# Editing a nanobody against RsbW

Our target was the serine/threonine-protein kinase RsbW from Thermonema.

Target sequence: MRLNLNIPYDSRYLSDLRRFVWRALHSLALSEITLNQLVLAVDEVCSNLIVHVPAASTDRIWVEIILKEDLLIIEIVDTSGRSAFDMKGYTPPRIQALIRSRRKGGLGLRLVRSIMDKVDVFEREGCRVWRLQKALVSEKAS

Starting nanobody: QVQLQESGGGLVQAGGSLRLSCAASGSPVSDLNVGWYRQAPGKQREFVAISNSVFAVYAGSVKGRFTISRDNAKNTVYLQMNSLEPEDTAVYYCNVFKNYRDYWGQGTQVTVSA

All structures and binding effects here were predicted by computation, not measured in a laboratory.

## CDR3 and the far end of CDR2

We began with Y58E+F97Y, numbered sequentially along the chain, and predicted affinity went down. Binder position 58, in CDR2, only grazed target Tyr13 as either tyrosine or glutamate. In CDR3, Tyr97 lay against target Trp62 and Thr79, just as Phe97 had. The added charge or hydroxyl may have been unwelcome, but the contacts did not explain the loss. The starting nanobody remained our working design.

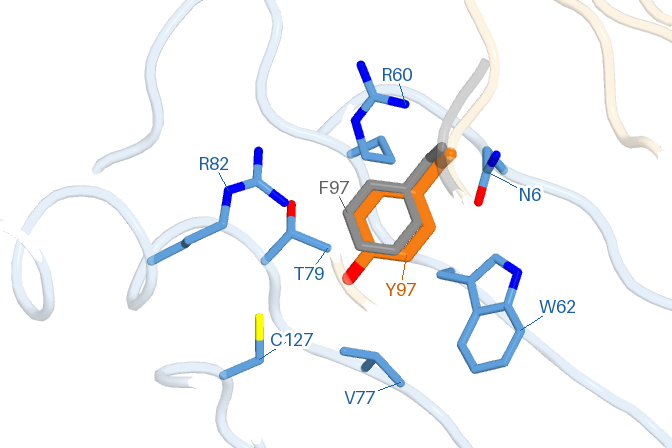
F97Y is shown near target Trp62 and Thr79, with the old side chain gray, the new one orange and target residues blue. Only one of the repeated predictions is pictured each time, with dashes for its possible hydrogen bonds; the discussion ignores those that don't recur across predictions.

A59E+D102E rendered the binder far less potent in its predicted binding. In the working design, Ala59 brushed target Tyr13, and Asp102 of CDR3 formed a salt bridge with target Arg60. The mutant could not be placed reliably on the target, so we had no new contacts to inspect and no way to divide the blame.

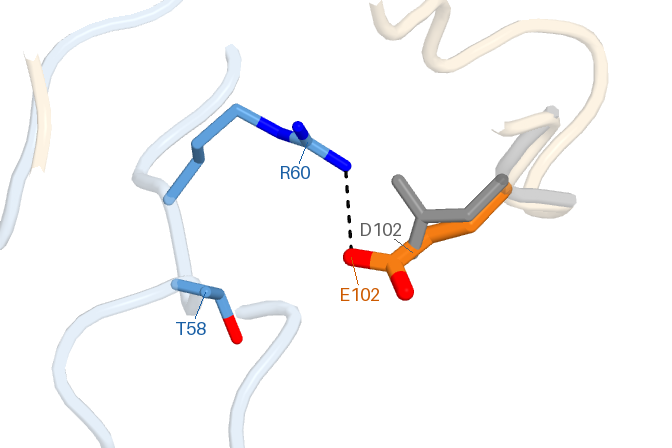
D102E is shown with target Thr58 and Arg60.

For the Y58I+A59V mutant, computed affinity declined. Both CDR2 positions skimmed target Tyr13 before the edits and still did afterward, which left the result unexplained. Isoleucine and valine both branch close to the backbone and might have disturbed the binder's local shape, but that was only a guess.

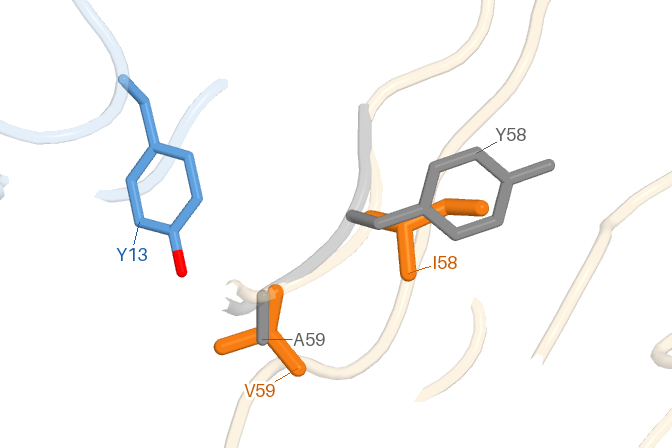
Y58I+A59V is shown beside target Tyr13.

With Y100S, what we saw was much looser modelled binding. Tyr100 of CDR3 had rested against target Val77, Arg124, Glu125 and Cys127, and had hydrogen-bonded to Arg124. Serine kept the backbone hydrogen bond to target Arg82 and found a new bond to target Glu125, but gave up the packing and the bond to Arg124. A small polar group was apparently a poor substitute for a broad aromatic ring, and we kept the tyrosine.

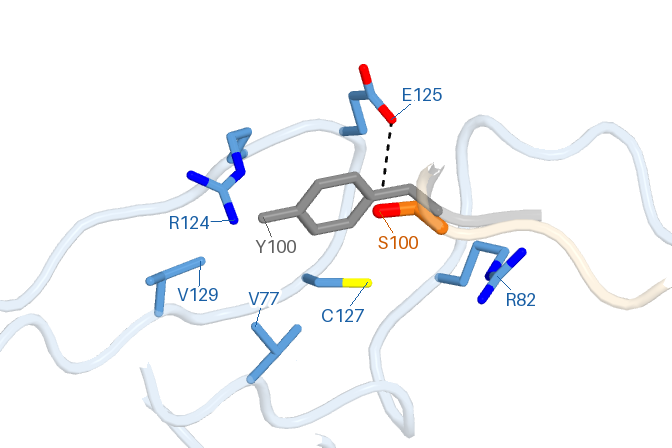
Y100S is shown among target Val77, Arg82, Arg124, Glu125 and Cys127.

## Around the target's Phe20 helix and Arg60 loop

The verdict on F55V+F97W was a predicted improvement. In CDR2, the smaller Val55 retained the contacts Phe55 had made with target Leu5, Arg19, Phe20 and Arg23, dropping only Asp16. Its neighbor Val54 now settled against target Leu3 and Phe20 and made a backbone hydrogen bond to target Arg23. In CDR3, Trp97 kept target Trp62 and Thr79 while also reaching Arg60 and Cys127.

Trimming position 55 may have let CDR2 sit more snugly, while the larger ring at 97 covered more surface. Because the edits arrived together, neither could claim the credit alone. We carried both forward in the working design.

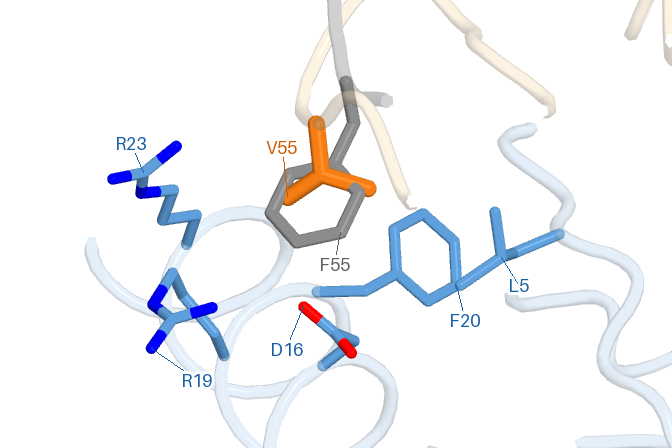
F55V is shown with target Leu5, Asp16, Arg19, Phe20 and Arg23.

Set against that new working design, V57Y+D102I showed a large loss in predicted affinity. Binder Val57 had nestled against target Leu5, Tyr13 and Asp16, while binder Asp102 paired with target Arg60. No trustworthy arrangement of the mutant complex emerged. Tyrosine may have crowded the helix, and isoleucine could not form a salt bridge, but we could not separate those possibilities.

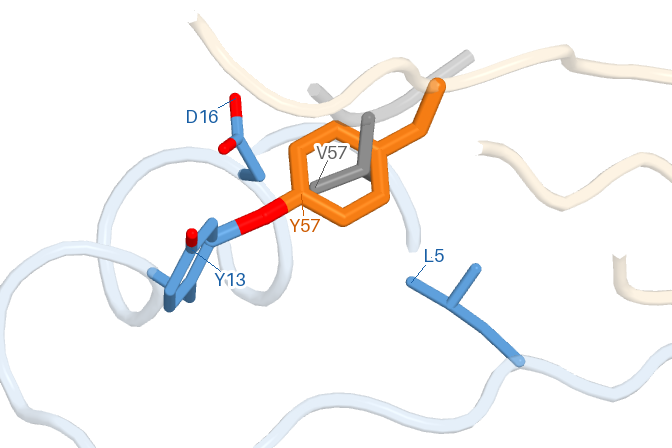
V57Y is shown with target Leu5, Tyr13 and Asp16.

With D102Q alone, predicted affinity went sharply down. The neutral glutamine traded the salt bridge with target Arg60 for a hydrogen bond to the backbone of target Thr58. Binder Asn95 also lost its hydrogen bond to Arg60, and binder Gln44 and Val55 parted from target Ser57 and Arg23, respectively. New packing by binder Phe47, Trp97 and Tyr100 did not make up the difference. This suggested that the negative charge helped organize the interface around Arg60, and Asp102 stayed.

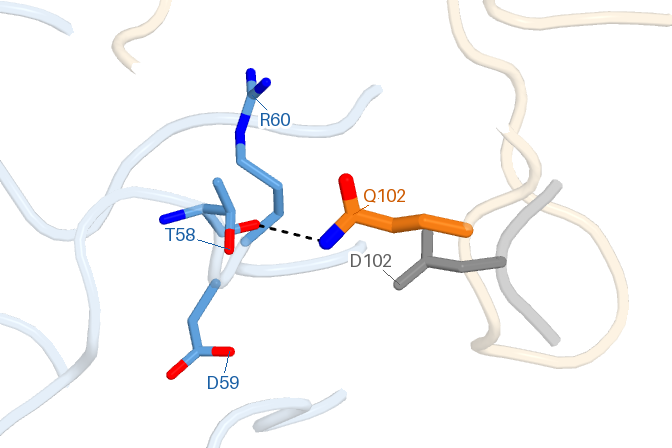
D102Q is shown with target Thr58, Asp59 and Arg60.

I50F+Y58F left the nanobody a far weaker binder in the prediction. Ile50 of CDR2 had touched target Asn6, and Phe50 extended that contact to Ile7 and Pro8. Binder position 58 remained at the fringe of target Tyr13. Elsewhere, however, binder Asn33, Gln44 and Val55 lost their packing against target Asn4, Ser57 and Arg19, respectively. The bulkier Phe50 may have nudged the surfaces out of alignment, although this pair did not isolate its effect.

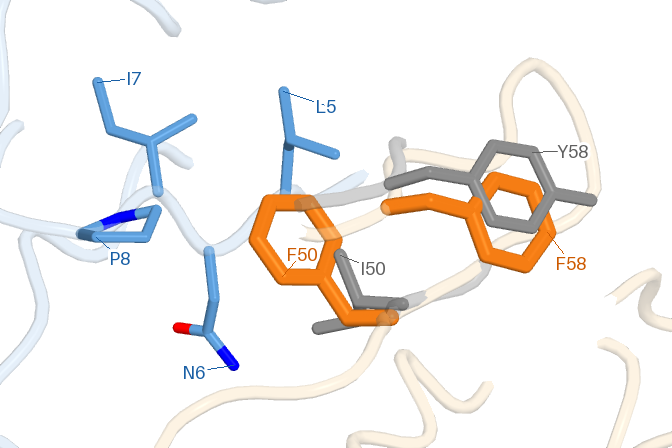
I50F+Y58F is shown with target Leu5, Asn6, Ile7 and Pro8.

For D102E on its own, computed affinity declined. Glutamate preserved the salt bridge with target Arg60, yet binder Gln44 slipped off target Ser57, and binder Val55 off target Arg19 and Arg23. The penalty was milder than with glutamine, so both charge and length seemed to matter, with the shorter aspartate fitting best. It also hinted that A59E had added to the earlier, larger loss, though that mutant had a different background. The working design stood.

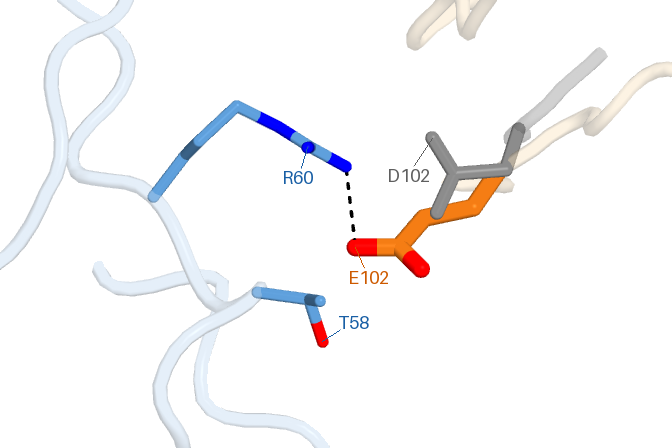
D102E is shown beside target Thr58 and Arg60.

## CDR2 and CDR1 along the target's first strand

When V54P was introduced, we saw much looser predicted binding. Binder Val54 had leaned on target Leu3, Phe20 and Arg23, with a backbone hydrogen bond to Arg23. Proline retained only the contact with Phe20. Binder Asn52 also lost its bond to the backbone of target Asn4, and binder Val55 left target Leu5. Proline restricts backbone geometry and lacks an amide hydrogen, so it plausibly reshaped this part of CDR2.

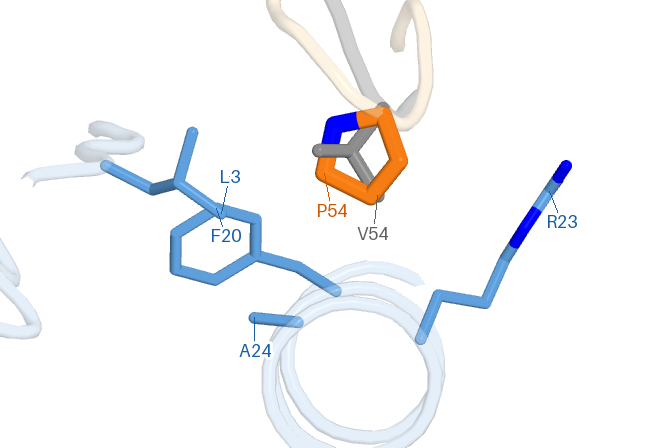
V54P is shown with target Leu3, Phe20, Arg23 and Ala24.

V54G, in short, was a major predicted setback. Glycine held none of valine's contacts and made no lasting ones of its own. Binder Asn33 lost its packing against target Asn4 and its bond to that residue's backbone, while binder Val55 lost target Arg19. Taken with the proline result, this suggested that position 54 needed both a hydrophobic side chain and a suitable backbone shape. We kept the valine.

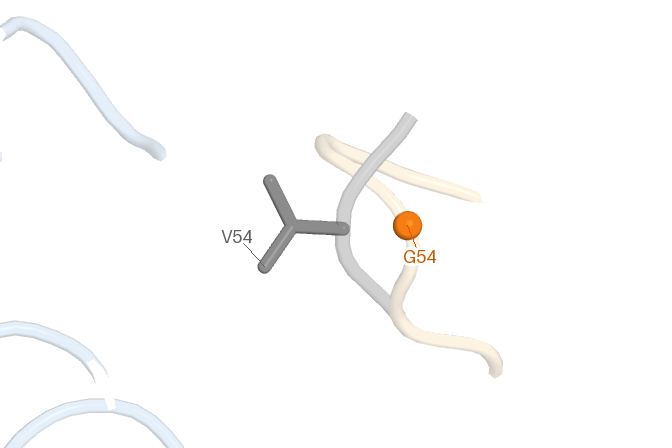
V54G is shown with the old binder laid onto the new pose and no target residue near enough to draw.

Mutant N52E, modelled against the target, showed a large loss in affinity. Asn52 of CDR2 had hydrogen-bonded to the backbone of target Asn4. Glutamate instead pressed against target Asn4, Leu5 and Phe20 without that bond, and binder Val55 lost touch with target Arg23. The likely cost was replacing a neutral hydrogen-bonding amide with a charge beside hydrophobic residues. Asn52 remained in the working design.

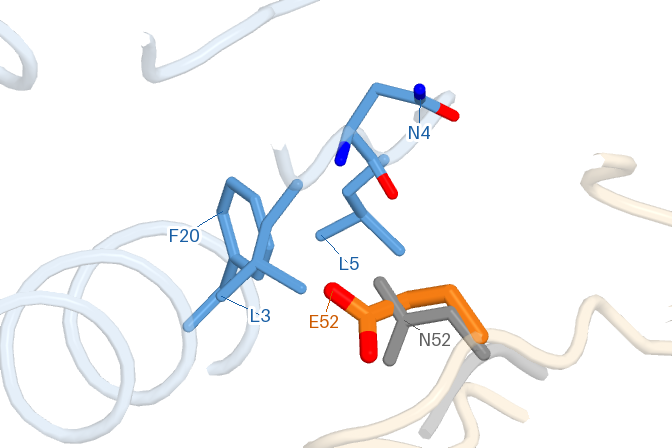
N52E is shown with target Leu3, Asn4, Leu5 and Phe20.

With N33A, predicted affinity went up. Asn33 of CDR1 had packed against target Asn4 and hydrogen-bonded to both its backbone and its side chain. Alanine kept only the packing. Binder Ile50 gained a contact with target Leu5, while framework Tyr37 and Trp104 let go of target Thr58, and framework Gln44 of target Ser57.

Those contacts alone did not account for the gain. A polar side chain must shed water to enter an interface, and perhaps the asparagine's bonds had not repaid that cost, or perhaps alanine simply allowed a better fit. N33A joined the working design.

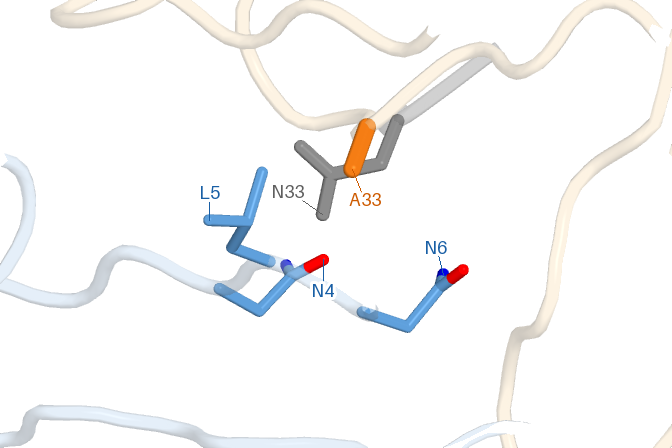
N33A is shown with target Asn4, Leu5 and Asn6.

## Around target Tyr13 and Trp62

V57I left the binder about as potent as before in predicted binding. In the current working design, Val57 touched target Tyr13 and Asp16. Isoleucine kept both, and its extra carbon brought target Leu5 within reach. The site seemed to tolerate a slightly larger aliphatic group without rewarding it, so Val57 stayed.

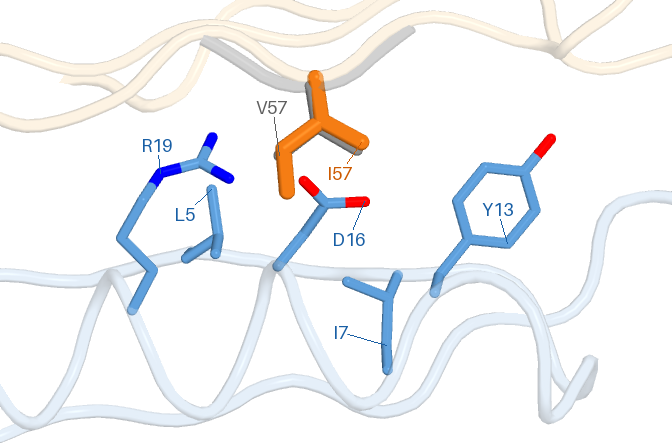
V57I is shown with target Leu5, Tyr13 and Asp16.

For the Y58F+W97F mutant, computed affinity held roughly steady. Binder position 58 still made only glancing contact with target Tyr13. Binder Phe97 kept target Trp62 and Thr79 but lost the tryptophan's reach to Cys127. Unless the two edits offset each other, neither that reach nor the hydroxyl at 58 mattered much in this background. Neither edit was carried forward.

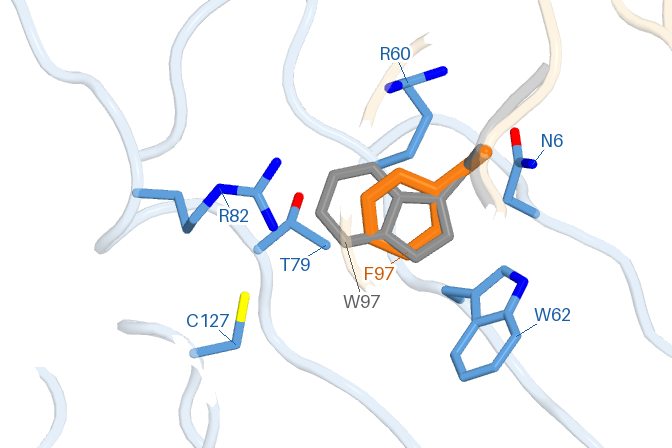
W97F is shown with target Trp62, Thr79 and Cys127.

## The interface as a whole

The best design carried N33A+F55V+F97W and was predicted to bind far better than the starting nanobody, with a confidently modelled interface.

Final sequence: QVQLQESGGGLVQAGGSLRLSCAASGSPVSDLAVGWYRQAPGKQREFVAISNSVVAVYAGSVKGRFTISRDNAKNTVYLQMNSLEPEDTAVYYCNVWKNYRDYWGQGTQVTVSA

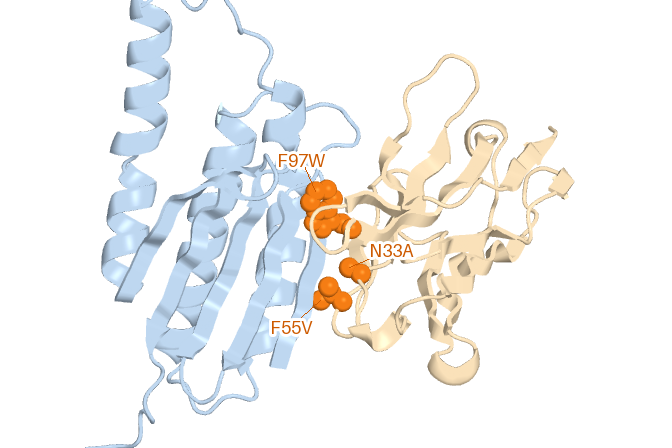
The whole final complex is shown with the target pale blue, the binder pale orange and the side chains that differ from the start as orange spheres.

So what did this target want from a binder? In CDR3, the predictions favored Tyr100 spread across the target patch around Val77, Arg124 and Cys127, and a short, negative Asp102 facing target Arg60, supported by binder Asn95. At binder position 97, tryptophan or apparently phenylalanine served against target Trp62 and Thr79.

Along the target's first strand and neighboring helix, the predictions favored compact binder side chains: alanine at 33, isoleucine at 50, a neutral hydrogen-bonding asparagine at 52, valines at 54 and 55, and valine or isoleucine at 57. Framework Arg45 and Phe47 also made contacts, though neither was edited.

The predictions argued against shrinking binder Tyr100 to serine, neutralizing or lengthening Asp102, placing glutamate at 52, or putting proline or glycine at 54. Large aromatics at 50 and 57, and acidic or branched replacements at 58 and 59, also looked risky, though that evidence came only from paired edits.